Side-chain swaps in an antibody against a DUF3887 domain

The surface covered by this antibody Fv consisted of a helix and the neighbouring strands of a DUF3887 domain-containing protein from Rhodanobacteraceae. All structures, and the effect of every sequence change, were inferred by computation rather than measured.

Target sequence: MKLFGLAVCLSLSAFMGAAHGETPCETASTRLLDALDRGDYAGATVDFDTTMKAKLSADTLSQVWQAIPPQFGERGAREPVQTTQLGEHSVVLTPLHYGQQMIDAQVTCAADGKITGFFIKPHH

Starting binder: VH: QVQLQESGPGLVKPSETLSLTCSVSGASISAYNWIWIRQPAGKGLEWIGRFFPGMEIQYNPSLRSRVTMSVDTSKNQFSLKLTSVTAADTAVYYCARLLFRRGTPIGADYWGQGTLVTVSS VL: DIQMTQSPATLSASVGDRVSITCRASQSIYNNLAWYQQKPGKAPKLLIYKASTLQSGVPSRFSGSGSGSEFTLTISSLQPDDFAIYYCQQSSFSSSTFGQGTKVEIK

This is the structural model for those sequences.
Amino acid sequence: MKLFGLAVCLSLSAFMGAAHGETPCETASTRLLDALDRGDYAGATVDFDTTMKAKLSADTLSQVWQAIPPQFGERGAREPVQTTQLGEHSVVLTPLHYGQQMIDAQVTCAADGKITGFFIKPHH
Amino acid sequence: QVQLQESGPGLVKPSETLSLTCSVSGASISAYNWIWIRQPAGKGLEWIGRFFPGMEIQYNPSLRSRVTMSVDTSKNQFSLKLTSVTAADTAVYYCARLLFRRGTPIGADYWGQGTLVTVSS
Amino acid sequence: DIQMTQSPATLSASVGDRVSITCRASQSIYNNLAWYQQKPGKAPKLLIYKASTLQSGVPSRFSGSGSGSEFTLTISSLQPDDFAIYYCQQSSFSSSTFGQGTKVEIK
Repeated sequence: MKLFGLAVCLSLSAFMGAAHGETPCETASTRLLDALDRGDYAGATVDFDTTMKAKLSADTLSQVWQAIPPQFGERGAREPVQTTQLGEHSVVLTPLHYGQQMIDAQVTCAADGKITGFFIKPHH
Repeated sequence: QVQLQESGPGLVKPSETLSLTCSVSGASISAYNWIWIRQPAGKGLEWIGRFFPGMEIQYNPSLRSRVTMSVDTSKNQFSLKLTSVTAADTAVYYCARLLFRRGTPIGADYWGQGTLVTVSS
Repeated sequence: DIQMTQSPATLSASVGDRVSITCRASQSIYNNLAWYQQKPGKAPKLLIYKASTLQSGVPSRFSGSGSGSEFTLTISSLQPDDFAIYYCQQSSFSSSTFGQGTKVEIK
């Protein structure tokens, strides 16, 4: 995928998104995905709660994350996050382009902002 | 060469849980999509559930309330449980590799031989 | 949920006949359709993928066509080995639905 030429327009969107209204879970989700995108799998677990750190090691994240492009296509842009509240938990969906398809990265956080779940799902 | 083999009890009592395991050789389970499919005698193929390791498992809506799939990467196996079975669940059960290439679905290119599960008292 | 409907349910034909089987999706699936052949007591065998691409080792008398929501499997000159049940299948990241099957039998 060519670098999106309107990444300059993305800077306006990122400016608006970064300047106002991000919840702790949205911040944690962005940090997780940024770390995965740069290959920092240890750094990707920083916001995990204790249970998640035990369930989903940096090595496992590395294996899963790197297996996606051969099956789903080359990684493209992110779309804006979609956040919902589910009881005391926050759920952040980040749509990710892969080839001509989209996949959602779902991050679930507890009230304290720690990540309690991470799933990759088909986009609807 | 990729090979798949279904295993598990061939006879299950009504209201109990059907459990099957698919053993995979010749490919890492972590690198591909996988699917369970069933076929009642004289009837068509019905997908049960499918997954790519690390992604949320997707289930056929008609079975979702009764079905659970799981993965054991250390044994290169994946499994199926179907709860509260009735005679309607009597079928040949297949596991298969569901191949995608760069986001494009190819299809189920390797199948197990199938295992008959009979639900009977 | 995507439904796949095949027609006819049963097709009676003679060796040498040209036969066609139709598969219709309840919504557009682009060209993301596969065809399978199944013989008694055997697992299905992949014949065609991406609507029209022959799987390796499949005889050239098999062909697939269509896109969007309507697809056709054609056997240009039916052989004794082709009497079987044929299934279409759509797949996506969220589902993998089969048609109900078409039995091709000797007339």

Binder residues carry H: for the heavy chain or L: for the light chain, and target residues have no prefix. Numbering is sequential along each chain. At the start, CDR-H2 lay across A67, Q71 and F72 on the helix and I120, K121 and P122 on a strand. CDR-H1 and CDR-H3 made hydrogen bonds around Q71, and CDR-L3 rested against F72, Q101, I103 and P122.

The first trial was H:Y32H in CDR-H1, where the tyrosine only grazed Q71. The binder bearing this swap was predicted to stick to the target less well than the running best, which was still the starting design. It could not be placed reliably on the target, and so faint an original contact does not explain the loss.

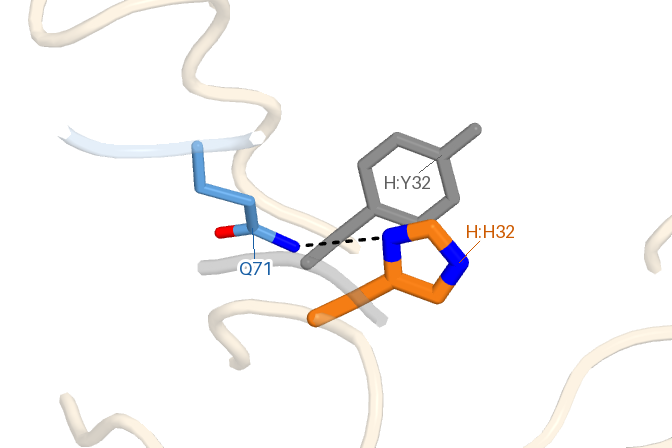
H:Y32H beside Q71, with the old side chain in gray, the new one in orange and the target's residues in blue. Dashes in these pictures mark polar contacts in a single prediction; some don't hold up in repeat predictions, and the text doesn't count them.

Trial 2 was H:G54L in CDR-H2, at a glycine that brushed V64 and I120. The swap made the binder's predicted hold on the target better, and this became the running best. The leucine nestled against L56, V64 and F118, its backbone formed a hydrogen bond with that of I120, and H:P53 gained contact with V64. The new side chain probably filled a hydrophobic space between helix and strand that glycine had left empty.

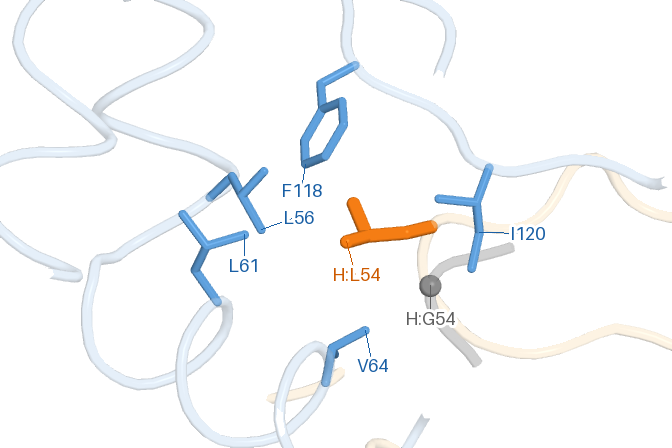
H:G54L among L56, L61, V64, F118 and I120.

Trial 3 combined H:F52Y and H:L54R. The phenylalanine lay against V64, A67, I68, Q71, F72 and I120, and the leucine held the contacts just described. Computed binding was far weaker, and the pair was dropped. No dependable pose emerged. Both swaps put polar groups in largely nonpolar surroundings, a plausible cost, but this trial could not divide the blame.

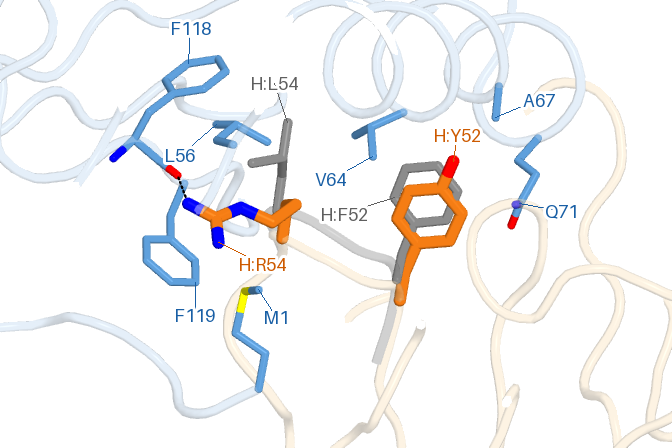
H:F52Y and H:L54R with target residues including L56, V64, A67, Q71 and F118.

Trial 4 paired H:Y32D with H:G103K. The tyrosine skimmed Q71, while the CDR-H3 glycine made backbone-to-backbone hydrogen bonds with Q71 and F72. The predicted consequence for complex formation was a loss, so neither was kept. The aspartate still only skimmed Q71, and the lysine leaned on F72 without the glycine's bonds. H:M55 also lost contact with K121, and H:E56 lost its backbone bond to I120. A side chain at H:103 may have hindered the close approach of the backbones, though the aspartate could have contributed.

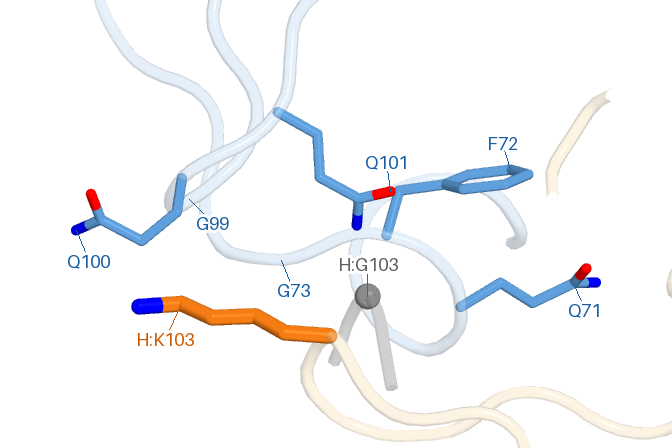
H:G103K near Q71, F72, G73 and Q101.

Trial 5 joined H:P53L in CDR-H2 with H:F100H in CDR-H3. The proline rested on V64 and the phenylalanine on Q71. Following these swaps, the modelled complex showed improved binding, and both entered the running best. The leucine stayed against V64, while the histidine only brushed P70 and Q71. The H:M55 contact with K121 and the H:E56 bond to I120 disappeared here too, so they were apparently dispensable. The contacts do not explain the gain, and neither swap can be credited alone.

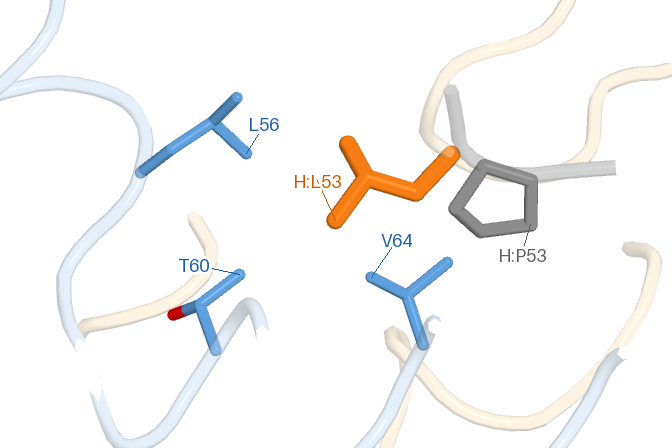
H:P53L beside L56, T60 and V64.

Trial 6 was H:L54S, replacing the leucine that sat against L56, V64 and F118 and bonded through its backbone to I120. With this swap, the binder appeared in the prediction to bind far less tightly, and the leucine stayed. The variant had no trustworthy placement. Small, polar serine presumably could not fill the hydrophobic space, in keeping with the earlier advantage of leucine over glycine.

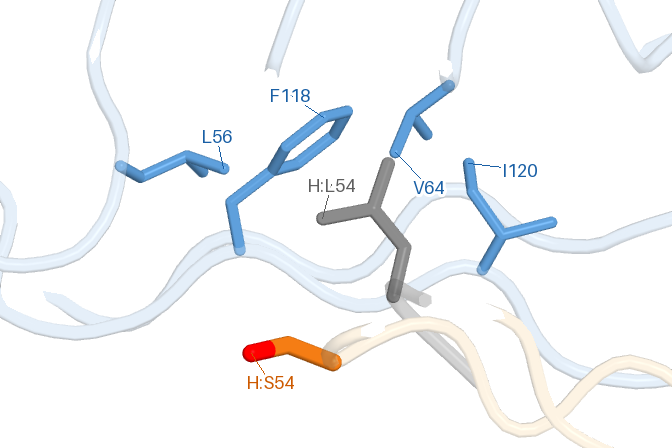
H:L54S with L56, V64, F118 and I120.

Trial 7 made H:L53V and H:L54F together. The first leucine touched V64, and the second touched L56, V64, F118 and I120. The binder bearing them was expected to stick far worse than the running best and was set aside. Its position on the target was uncertain. Both replacements were hydrophobic, which suggests that shape mattered too: the ring may have been too bulky, or the valine ill suited to the loop.

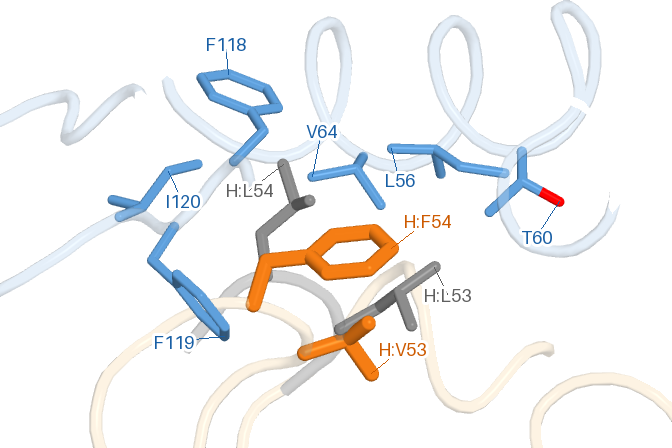
H:L53V and H:L54F near L56, T60, V64, F118, F119 and I120.

Trial 8 was H:G103F, at the glycine whose backbone was now bonded to that of Q71. This made predicted binding far worse, so glycine was retained. The ring lay against F72, but the backbone bond was gone. As with lysine, a side-chain contact seemed a poor exchange for the close backbone fit that glycine allowed.

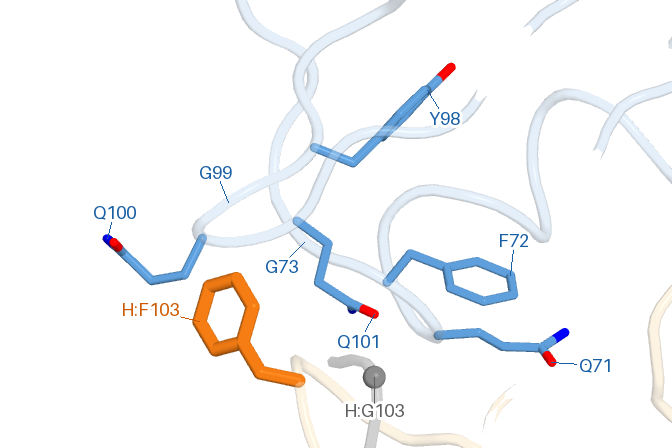
H:G103F near Q71, F72, G73, Y98 and Q101.

Trial 9 was H:L53Y, where the leucine rested on V64. The computed result was much weaker binding, and the swap was rejected. Yet the tyrosine touched both T60 and V64, and H:E56 regained its backbone bond to I120 and contact with K121. These contacts do not account for the decline, although a large ring may have fitted awkwardly beside the helix.

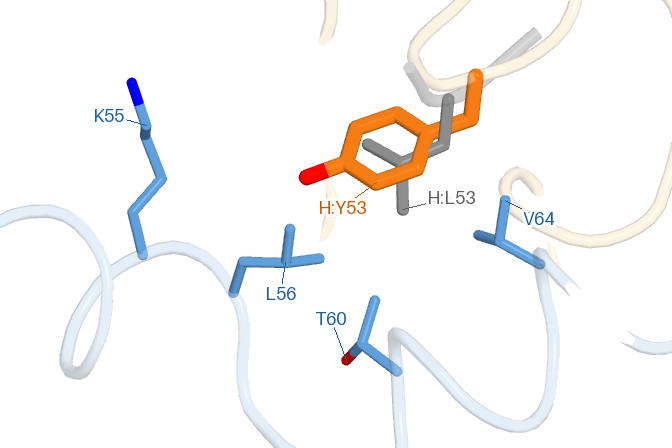
H:L53Y beside K55, L56, T60 and V64.

Trial 10 made H:F52Y alone, at a ring then touching V64, A67, I68, Q71 and I120. The predicted effect on complex formation was a large loss, and the running best stood. The tyrosine formed a hydrogen bond to the backbone of V64 and stayed against V64, I68 and I120, but it left A67 and Q71, while H:M55 came away from F72. Accommodating the hydroxyl probably shifted a snugly fitted ring, costing more than the new bond returned.

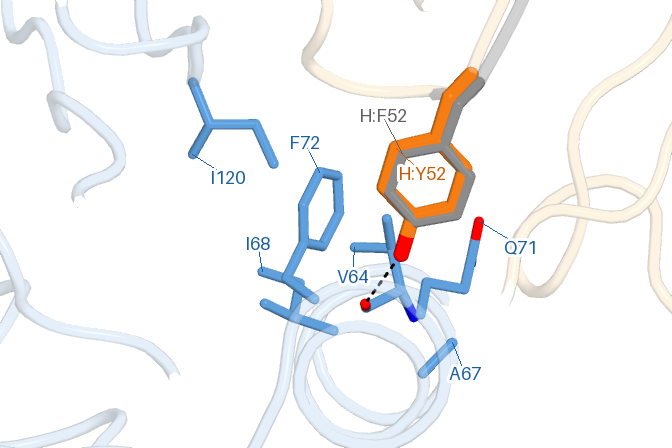
H:F52Y among V64, A67, I68, Q71, F72 and I120.

Trial 11 was H:M55N in CDR-H2, where methionine lay across F72, I120 and P122. Following the swap, the complex showed severely impaired binding in the prediction, so methionine remained. No convincing pose was found. Asparagine, shorter and polar, was likely unable to bridge these nonpolar side chains of helix and strand.

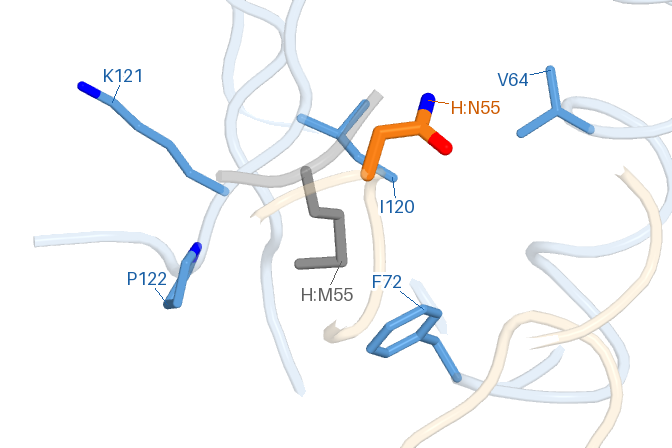
H:M55N near V64, F72, I120, K121 and P122, with the variant laid onto the earlier design's pose.

Trial 12 was H:R101H in CDR-H3, at an arginine in glancing contact with P70 and Q71. With histidine, the modelled binder appeared to bind about as tightly, and the running best was left alone. The new residue brushed the same target residues, suggesting that arginine's length and charge contributed little here.

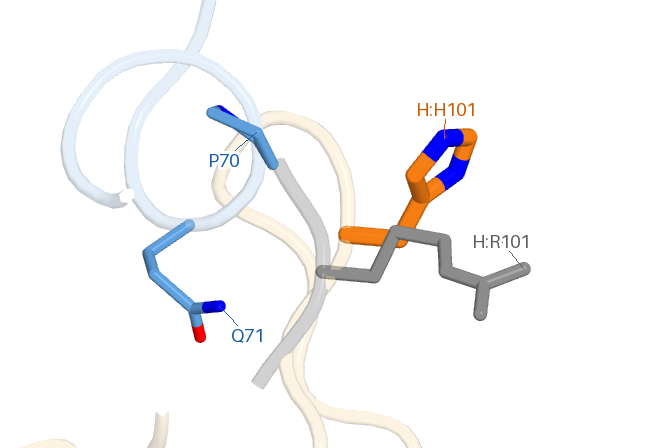
H:R101H beside P70 and Q71.

Trial 13 was H:N33F in CDR-H1, where asparagine formed a hydrogen bond with Q71. The binder bearing it was predicted to stick better than the running best and took its place. The ring settled against Q71 and F72, and the backbone of H:H100 gained a hydrogen bond to Q71. Covering the aromatic F72 while Q71 found another polar partner probably outweighed the bond given up.

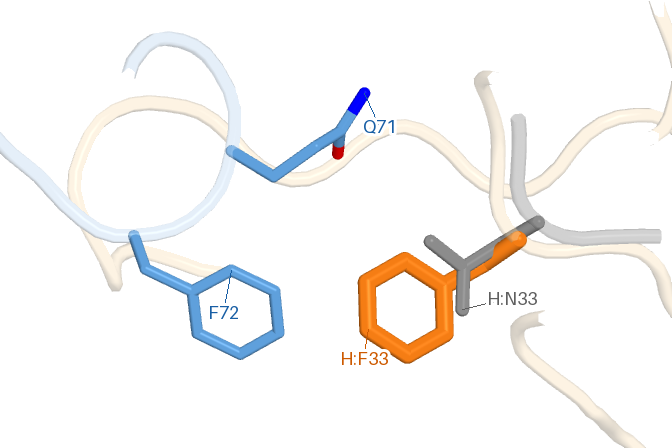
H:N33F with Q71 and F72.

Trial 14 combined H:S30G and H:F52Y. The CDR-H1 serine rested on Q63, and the phenylalanine touched V64, A67, I68, Q71, F72 and I120. Together the swaps made expected binding far worse, and both were discarded. Glycine only skimmed Q63, V64 and A67. Tyrosine again bonded to the backbone of V64 while losing A67 and Q71, and this time F72, and the H:H100 bond to Q71 vanished. Given its earlier effect alone, tyrosine may have been enough to cause the drop.

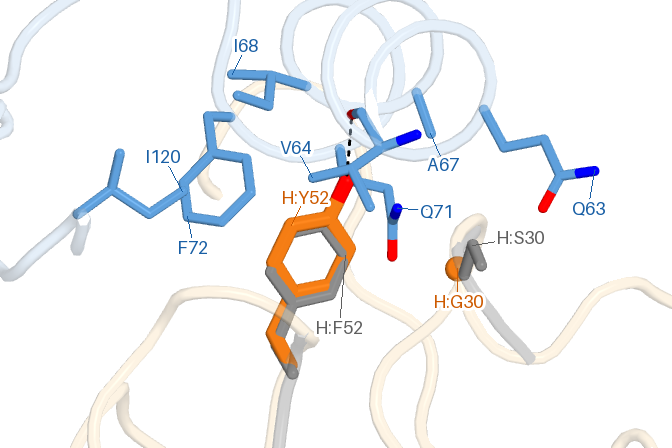
H:S30G and H:F52Y with Q63, V64, A67, I68, Q71, F72 and I120.

Trial 15 paired H:S30N with H:G103L. The serine touched Q63, and the glycine's backbone was bonded to that of Q71. Binding was computed to be far weaker, and the running best was unchanged. Asparagine added a hydrogen bond to Q63, and H:R102 reached Q101, but leucine met F72 without the glycine's bond. Q71 also lost its bond to H:A31 and its contact with H:F33, and H:F52 left I68. This resembled the other replacements of H:G103 and suggested crowding there, although the asparagine's share was not isolated.

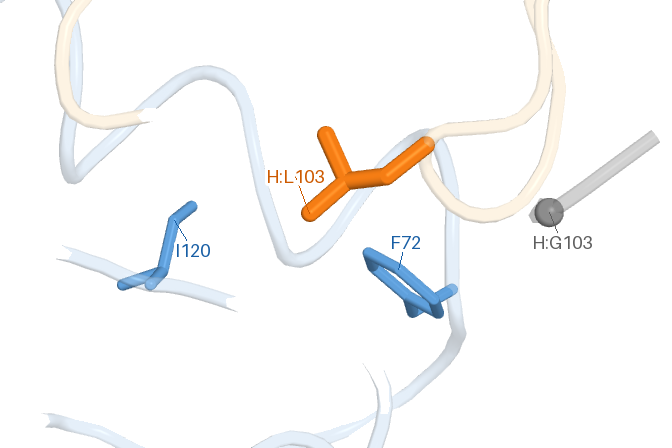
H:G103L near F72 and I120, with the old binder laid onto the new pose.

Trial 16 brought together H:S30A and L:F93W. The serine lay against Q63, and the CDR-L3 phenylalanine against F72 and P122. The predicted consequence for complex formation was little or no difference, so the pair was not adopted. Alanine touched V64 instead. Tryptophan kept F72 and P122, reached Q101 and I103, and formed a hydrogen bond with Q101. Either both positions tolerated these changes or their effects cancelled.

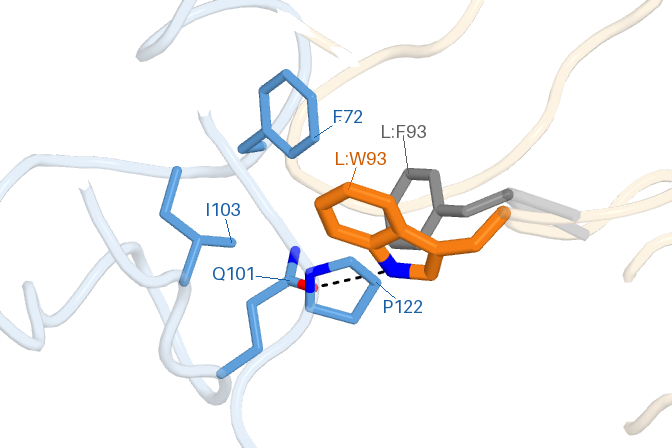
L:F93W with F72, Q101, I103 and P122.

The best design overall was that of trial 13, carrying H:N33F, H:P53L, H:G54L and H:F100H. It had a confidently modelled interface and was predicted to bind far better than the start.

Final binder: VH: QVQLQESGPGLVKPSETLSLTCSVSGASISAYFWIWIRQPAGKGLEWIGRFFLLMEIQYNPSLRSRVTMSVDTSKNQFSLKLTSVTAADTAVYYCARLLHRRGTPIGADYWGQGTLVTVSS VL: DIQMTQSPATLSASVGDRVSITCRASQSIYNNLAWYQQKPGKAPKLLIYKASTLQSGVPSRFSGSGSGSEFTLTISSLQPDDFAIYYCQQSSFSSSTFGQGTKVEIK

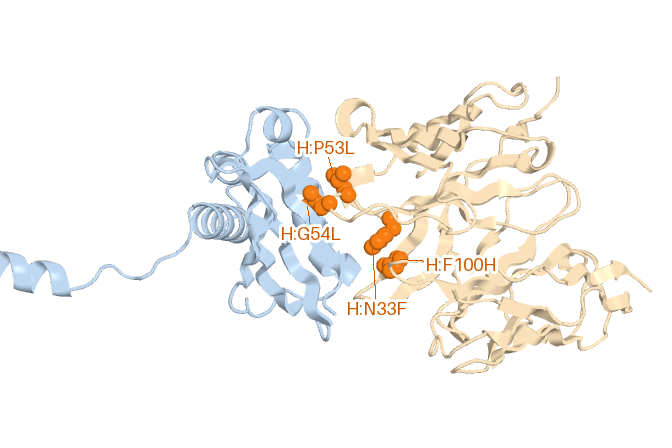
The whole final complex, with the target in pale blue, the binder in pale orange and the side chains that differ from the start as orange spheres.

For this target, the predictions favor a closely fitted, hydrophobic CDR-H2. That means phenylalanine at H:52 against the helix, leucine at H:54 among L56, V64 and F118, and methionine at H:55 across F72, I120 and P122. Leucine at H:53 and histidine at H:100 were favored as a pair. Around Q71 and F72, they favor phenylalanine at H:33 and glycine at H:103, with the backbones of H:A31, H:H100, H:R102 and H:G103 supplying hydrogen bonds to Q71. An aromatic ring at L:93 covers F72 and P122, and H:101 accepts arginine or histidine.

The predictions argue against tyrosine at H:52 or H:53, small or polar residues at H:54, asparagine at H:55, histidine at H:32 and every side chain tried at H:103. An added contact or hydrogen bond was no guarantee of a predicted gain, especially when it displaced the existing fit around Q71 and F72.